Target, Plasmid stabilization system from Bacteria: MVKAAIEFKPKVIKDLQKIPVNDRECIINKIEAMQDDLQGDVKRLTNFTPEYRLRVGDYRVLFELAEQTIIIYRVKHRSKAYE

Starting minibinder: NEEEEKIKEIIPVILYIFKKSRRVELIRIYLDNFYIVAERINGIIIATVKSYPNATEEEKEEKRRFYERMKEVHEELVKKGKIKESDIEIILNQ

Modelled complex:
């Protein structure tokens, strides 16, 4: 069984605090679901760092993959996610 | 206060992930001046508050204050019936 880790970069907790509680819970649930072979609305971004985004309603979770770790960089509203 | 609001978000995030997922064994939460490592050990979640390398004395003191508030928030969540005391153990590392 492959062990998994989740990391949250410094801005993520603050990003989450700006988001309504119901949306936060949905976002956390969808992040956890990615542990099952990147389950969810995941897209690889061309020439962008971090390389991936997970779509959760109006929000985008920007992340990287490293071995057995999902590294969450930002959680932003779709209108601001790729700036 | 802003620190308490942050801690009120952190504990539920850790516990929700570990309780829902049997595969996740490690969660790291980076903060500005210190970080938290949460691990599943023998069915118990151990959350350790740690200094970054070369932390200043001010940053270490901020970490200690954060730890004390985290323990208080833990007790509050237990009293409210949101979590069980044994769901998570909070440790100060230095």
């Amino acid at each position: 069984m492959v062990k998994a880790a989740i990391e949250f970069k410094p801005k993520v907790i603050k990003d989450l605090q700006k988001i309504p509680v119901n949306d936060r819970e949905c976002i956390i649930n969808k992040i956890e679901a990615m542990q099952d072979d990147l389950q969810g609305d995941v897209k690889r971004l061309t020439n962008f760092t971090p390389e991936y985004r997970l779509r959760v309603g109006d929000y985008r979770v920007l992340f990287e993959l490293a071995e057995q770790t999902i590294i969450i960089y930002r959680v932003k509203h779709r209108s601001k996610a790729y700036e | 206060n802003e620190e308490e609001e942050k801690i009120k978000e952190i504990i539920p995030v850790i516990l929700y992930i570990f309780k829902k997922s049997r595969r996740v064994e490690l969660i790291r939460i980076y903060l500005d001046n210190f970080y938290i490592v949460a691990e599943r050990i023998n069915g118990i979640i151990i959350a350790t508050v740690k200094s970054y390398p070369n932390a200043t004395e001010e940053e270490k003191e901020e970490k200690r204050r954060f730890y004390e508030r985290m323990k208080e928030v833990h007790e509050e969540l237990v009293k409210k019936g949101k979590i069980k005391e044994s769901d998570i153990e909070i440790i100060l590392n230095q």

All structures and effects here are computed rather than measured, so real binding may differ.

## Mutant 1: Lys6Met, Ser21Asn, Leu26Ile

The starting design is the first template for mutation. Its helix residue Lys6 touches target Ile13, loop residue Ser21 hydrogen-bonds to target Glu32, and strand residue Leu26 meets target Ala5 and Ile6. After these mutations, how well is it expected to bind?

Prediction: Far less well. No reliable pose emerges, and the effects of the mutations cannot be separated.

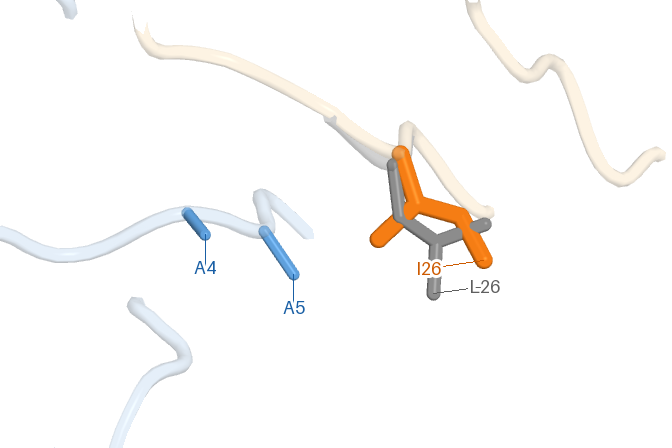
Leu26Ile near target Ala4 and Ala5, with the old side chain gray, the new one orange and target residues blue. In every panel, a dashed line is a polar contact in that particular model; the text follows the consensus of the predictions, so the two can differ.

## Mutant 2: Arg23Lys, Leu26Ile, Tyr30Leu

The binder's loop residue Arg23 salt-bridges target Asp36, while its strand residues Leu26 and Tyr30 lie along target Ala5 to Pro10. Is this mutant predicted to bind more strongly?

Prediction: No, far more weakly, with no dependable pose. It shares Leu26Ile with mutant 1, but neither isolates that mutation.

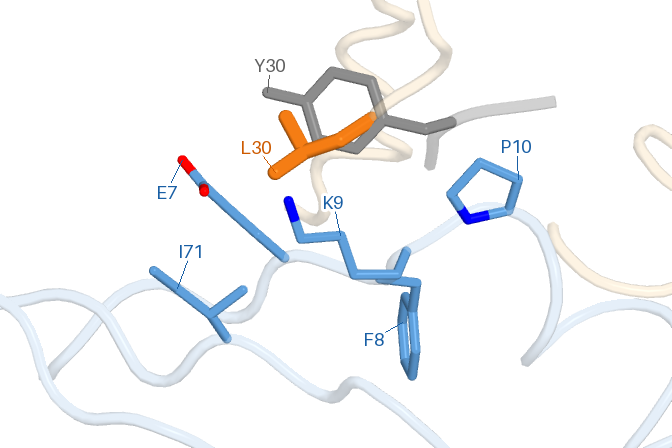
Tyr30Leu with target Glu7, Phe8, Lys9 and Pro10.

## Mutant 3: Ile10Met

Ile10, in the binder's first helix, rests against target Ile13. Does methionine damage the modelled interface?

Prediction: Yes, binding likely suffers greatly. The binder cannot be placed with confidence, perhaps because this contact needs isoleucine's compact, branched shape.

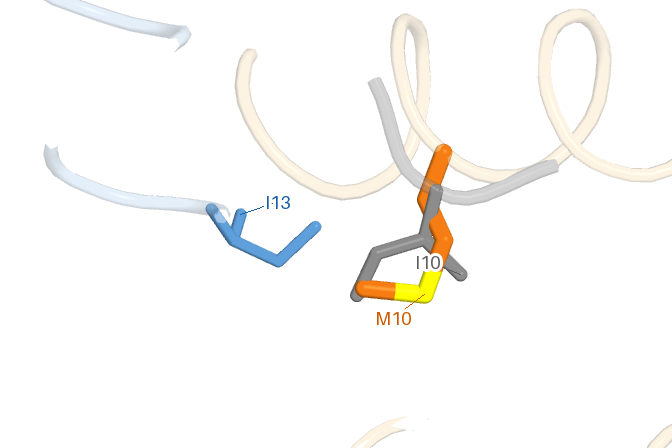
Ile10Met overlaid on the template's pose, beside target Ile13.

## Mutant 4: Val13Phe, Tyr16Thr, Tyr30Val

In the binder's helix, Val13 touches target Phe8 and Ile28, and Tyr16 also meets that Ile28. Binder Tyr30 lies along target Glu7 to Pro10. Is the mutant expected to be stronger or weaker than the template?

Prediction: Neither; it binds comparably, and the template stays. In a shifted pose, binder Phe13 reaches target Phe8, Val12, Ile13 and Leu16. Binder Thr16 only grazes target Ile28, and binder Val30 keeps its backbone bond but loses target Lys9 and Pro10. Gains and losses may cancel.

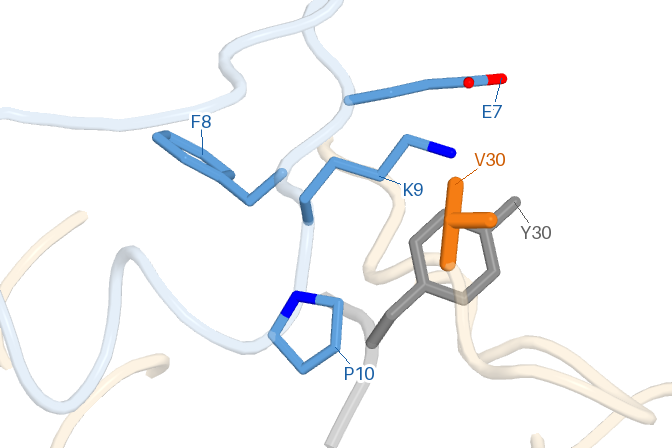
Tyr30Val with target Glu7, Phe8, Lys9 and Pro10.

## Mutant 5: Ile10Gln

Binder Ile10 makes a hydrophobic contact with target Ile13. Does glutamine improve predicted binding?

Prediction: No, it is a large regression, without a trustworthy pose. Since nonpolar methionine also fails, shape may matter as well as polarity.

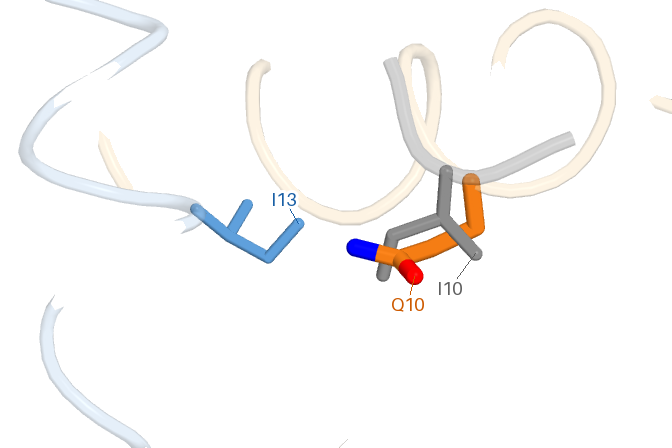
Ile10Gln overlaid on the template's pose, beside target Ile13.

## Mutant 6: Ser21Lys

The binder's loop residue Ser21 hydrogen-bonds to target Glu32. Compared with the template, does lysine give better computed binding?

Prediction: No, binding declines sharply, and no convincing pose forms. Lysine could in principle pair with glutamate, but this loop may need a small residue.

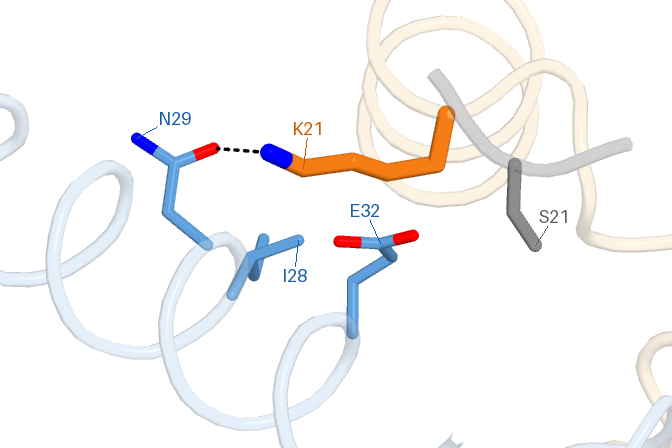
Ser21Lys with target Ile28, Asn29 and Glu32.

## Mutant 7: Lys6Tyr

Lys6, early in the binder's helix, leans on target Ile13. With tyrosine there, how well is the binder expected to bind?

Prediction: Much less well. There is no reliable pose to interpret, though a rigid ring may be hard to accommodate.

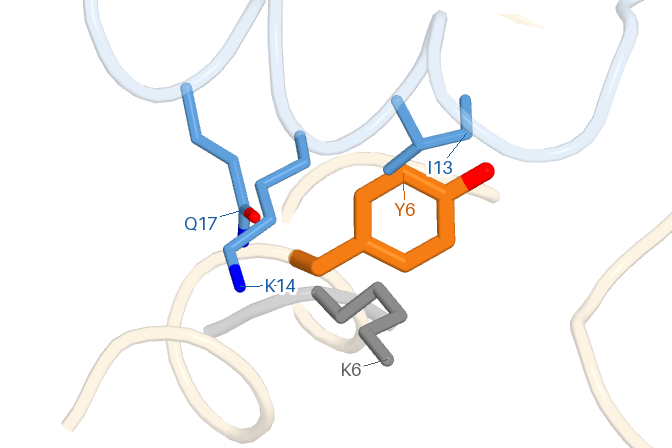
Lys6Tyr overlaid on the template's pose, with target Ile13, Lys14 and Gln17.

## Mutant 8: Lys6Met

Binder Lys6, which touches target Ile13, now becomes methionine with no other mutation. Is this predicted to be a stronger binder?

Prediction: Yes, far stronger, and it becomes the template. Met6 contacts target Pro10 and Ile13. Binder Glu5 gains a salt bridge to target Lys14, while binder Glu9 trades its bridge to target Arg24 for a hydrogen bond to target Gln17. A flexible, uncharged chain plausibly suits this nonpolar patch. Mutant 1 also carries Met6, which implicates its other mutations in that loss.

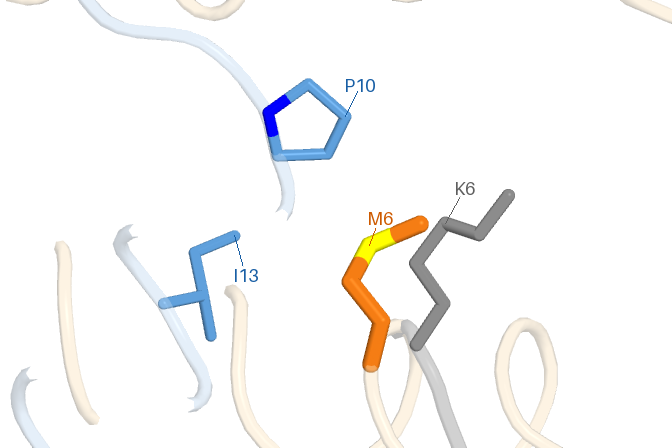
Lys6Met with target Pro10 and Ile13, the old binder overlaid on the new pose.

## Mutant 9: Glu9Leu, Tyr16Thr, Leu26Glu

In the template's helix, Glu9 hydrogen-bonds to target Gln17, and Tyr16 contacts target Val21, Arg24 and Ile28. In its strand, Leu26 meets target Ala5 and Ile6. Do these mutations damage the modelled interface?

Prediction: No, they likely benefit binding, and all are carried into the new template. The pose shifts, and binder Leu9 nestles among target Ile13, Leu16, Gln17 and Arg24. Binder Thr16 touches target Ile28, and binder Glu26 makes backbone bonds with target Ala4 and Ile6. Binder Met6 loses target Pro10, and the Glu5 salt bridge disappears. Leucine's hydrophobic packing may drive the gain, but it is not tested alone.

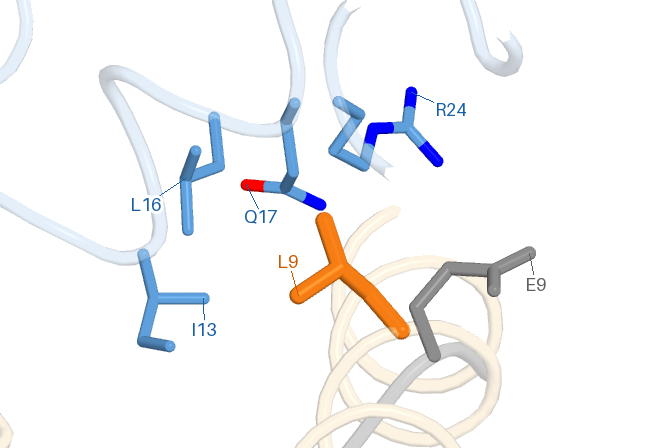
Glu9Leu with target Ile13, Leu16, Gln17 and Arg24, the old binder overlaid on the new pose.

## Mutant 10: Ile17Tyr, Glu25Arg, Leu31Ala

The binder's helix residue Ile17 sits against target Ile6, Phe8 and Ile28. In its loops, Glu25 bonds to target Ala4 and Leu31 touches target Ile13. Should we expect a stronger binder or a weaker one?

Prediction: A much weaker one. Tyr17 adds target Glu32 and Arg25 keeps the backbone bond, but Ala31 loses target Ile13. Binder Ile10 and Val13 also lose packing. Tyrosine may crowd the hydrophobic center while alanine leaves a gap.

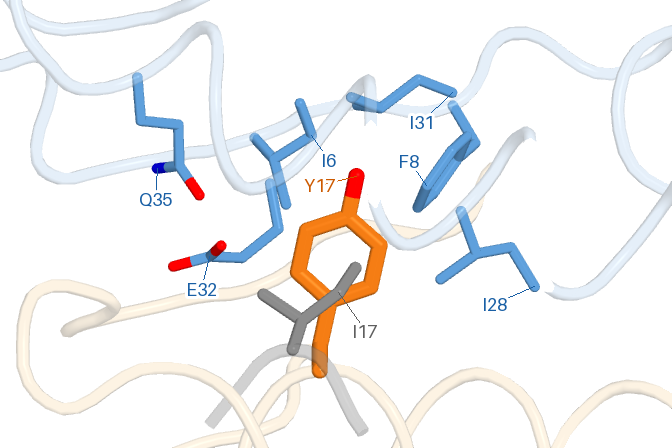
Ile17Tyr with target Ile6, Phe8, Ile28 and Glu32.

## Mutant 11: Arg28Glu

The binder's strand residue Arg28 lies against target Glu7 and pairs with the backbone of target Ile6 and Phe8. Is glutamate a predicted improvement?

Prediction: No, a large regression. The backbone bonds survive, but Glu28 puts a negative charge beside target Glu7, so repulsion is the likely cause.

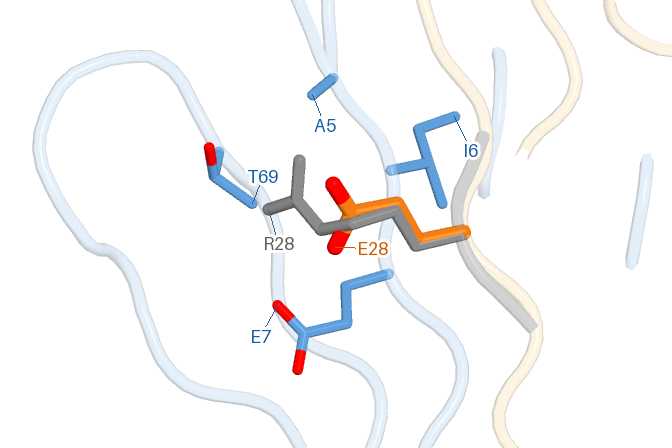
Arg28Glu with target Ala5, Ile6, Glu7 and Thr69.

## Mutant 12: Glu26Ile

Binder Glu26 pairs through its backbone with target Ala4 and Ile6. Does isoleucine improve computed binding over the template?

Prediction: No, binding is on a par, and Glu26 stays. Ile26 keeps those bonds and adds packing with target Lys3 and Ala5, suggesting that the backbone matters most here.

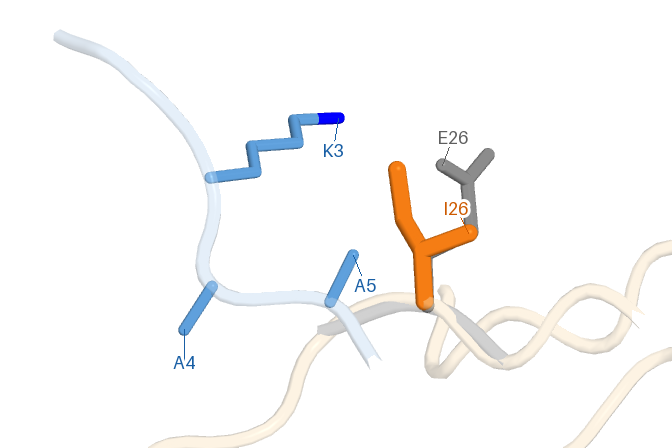
Glu26Ile with target Lys3, Ala4 and Ala5.

## Mutant 13: Glu25Gly

The binder's loop residue Glu25 makes a backbone hydrogen bond with target Ala4. Without that side chain, how well does the binder bind?

Prediction: Probably about as well as before, so the template stands. Gly25 keeps the bond, and binder Arg23 also bonds to target Ala4. The side chain seems dispensable.

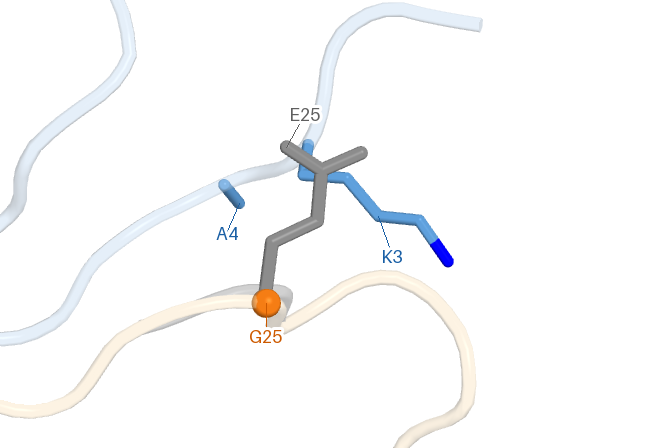
Glu25Gly with target Lys3 and Ala4.

## Mutant 14: Leu9Glu, Thr16Leu, Arg23Lys

Binder Leu9 contacts target Ile13, Leu16, Gln17 and Arg24. Binder Thr16 touches target Ile28, and binder Arg23 salt-bridges target Asp36. Is this mutant expected to bind more strongly?

Prediction: No, far more weakly. Glu9 bridges to target Arg24 but loses target Ile13 and Leu16. Binder Leu16 meets target Glu25 and Ile28, and binder Lys23 keeps the salt bridge. Lost hydrophobic packing at binder position 9 is a plausible cause, though the other mutations may contribute.

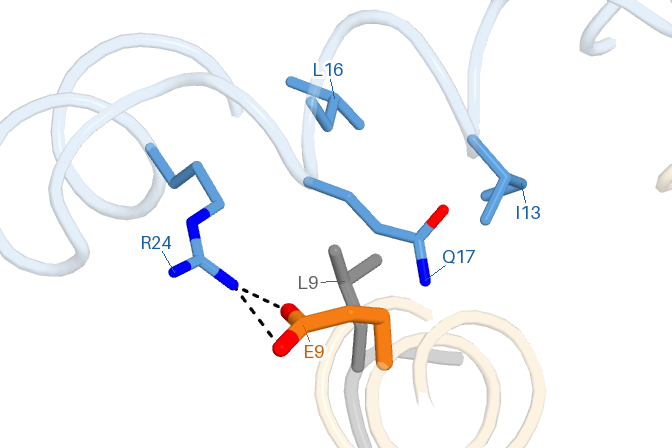
Leu9Glu with target Ile13, Leu16, Gln17 and Arg24.

## Mutant 15: Glu39Asp

Glu39, on the binder's second strand, has no consistent contact with the target. Does aspartate improve modelled binding?

Prediction: No, it is neither better nor worse, and it is not kept. Binder Asp39 and Glu26 gain salt bridges to target Lys3, which may be too exposed to water to add much.

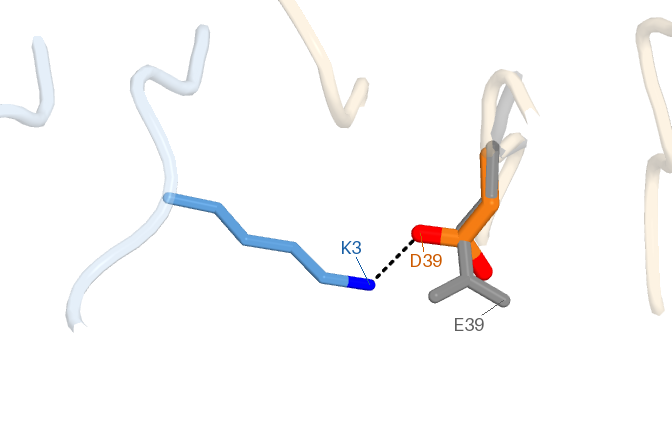
Glu39Asp with target Lys3.

## Mutant 16: Met6Lys

Binder Met6 now touches target Ile13 and Lys14. Is restoring lysine predicted to strengthen or weaken binding?

Prediction: Neither; binding is about equal, and Met6 stays. Lys6 touches target Ile13 and Gln17. Methionine's earlier advantage seems to depend on context, perhaps fading once the pose shifts and binder Leu9 also covers target Ile13.

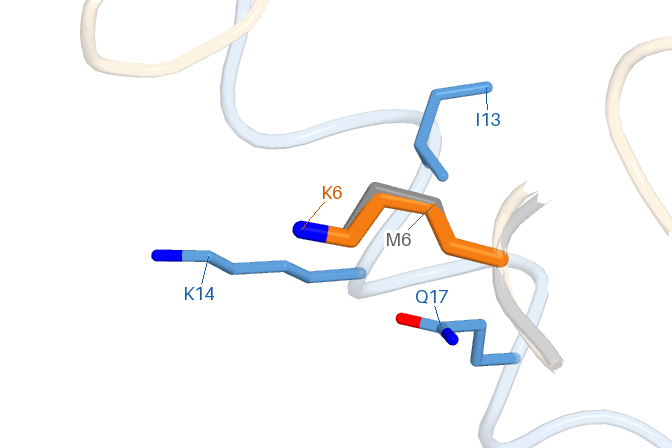
Met6Lys with target Ile13, Lys14 and Gln17.

## Mutant 17: Glu25Gln

Binder Glu25 meets target Ala4 backbone to backbone. Is neutral glutamine a predicted improvement?

Prediction: No, binding is essentially unchanged, and the template remains. Gln25 keeps the same bond, which probably needs no particular side chain.

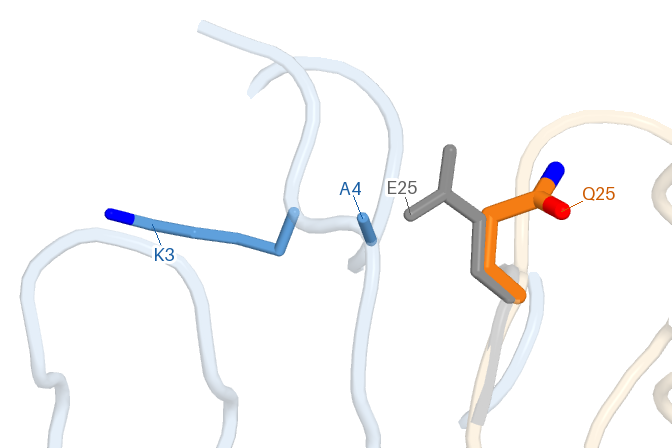
Glu25Gln with target Lys3 and Ala4.

## Mutant 18: Glu2Met, Ile27Ser, Arg28His

The binder's helix residue Glu2 only brushes target Gln17, while its strand residues Ile27 and Arg28 rest on target Phe8 and Glu7, respectively. Does computed binding improve on the template's?

Prediction: No, it declines steeply. Met2 gains a backbone hydrogen bond with target Gln17, and His28 keeps the strand pairing. Ser27 bonds to the backbone of target Ile6, but both it and binder Val13 lose target Phe8. Uncovering that ring may be costly, though no mutation is isolated.

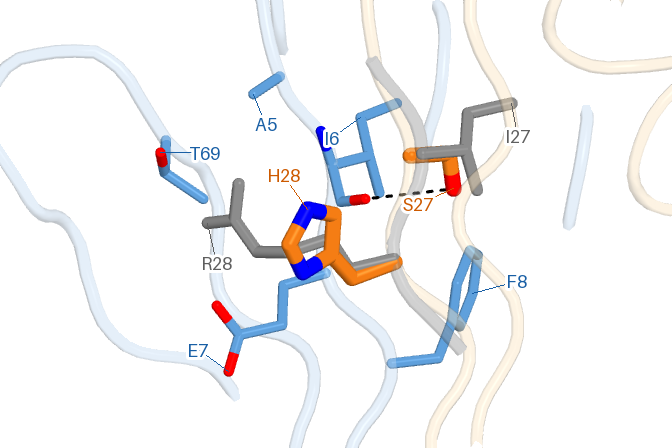
Arg28His and Ile27Ser with target Ala5, Ile6, Glu7 and Phe8.

## The final template

Mutant 9 is the best design overall, with far better predicted binding than the start. It carries Lys6Met, Glu9Leu, Tyr16Thr and Leu26Glu.

Final sequence: NEEEEMIKLIIPVILTIFKKSRRVEEIRIYLDNFYIVAERINGIIIATVKSYPNATEEEKEEKRRFYERMKEVHEELVKKGKIKESDIEIILNQ

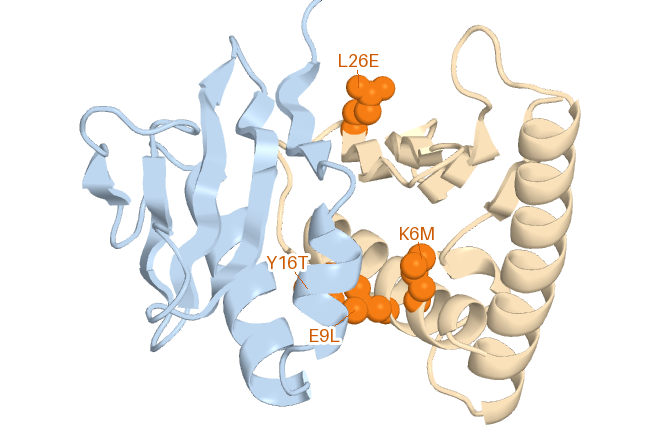
The final complex, with the target pale blue, the binder pale orange and side chains that differ from the start as orange spheres.

The predictions favor a binder that covers the target's hydrophobic surface at Ile6, Phe8, Ile13, Leu16 and Ile28. Aliphatic binder residues do this work: Leu9, Ile10, Val13 and Ile17 in the helix, supported by Ile27, Ile29 and Leu31. Methionine at binder position 6 helps the starting design, although lysine serves equally well in the final one.

They also favor backbone pairing of binder positions 25, 26, 28 and 30 with target Ala4, Ile6 and Phe8, with some freedom in the side chains at 25 and 26. Binder Arg23 and Asp32 supply charges opposite to target Asp36 and Lys14, while extra salt bridges to target Lys3 bring no predicted gain.

The clearest things to avoid in the binder are a negative charge at 28 and, as tested in the starting design, methionine or glutamine at 10, lysine at 21 and tyrosine at 6. The combined mutants also suggest avoiding small or polar replacements for the hydrophobic residues at 9, 17, 27 and 31.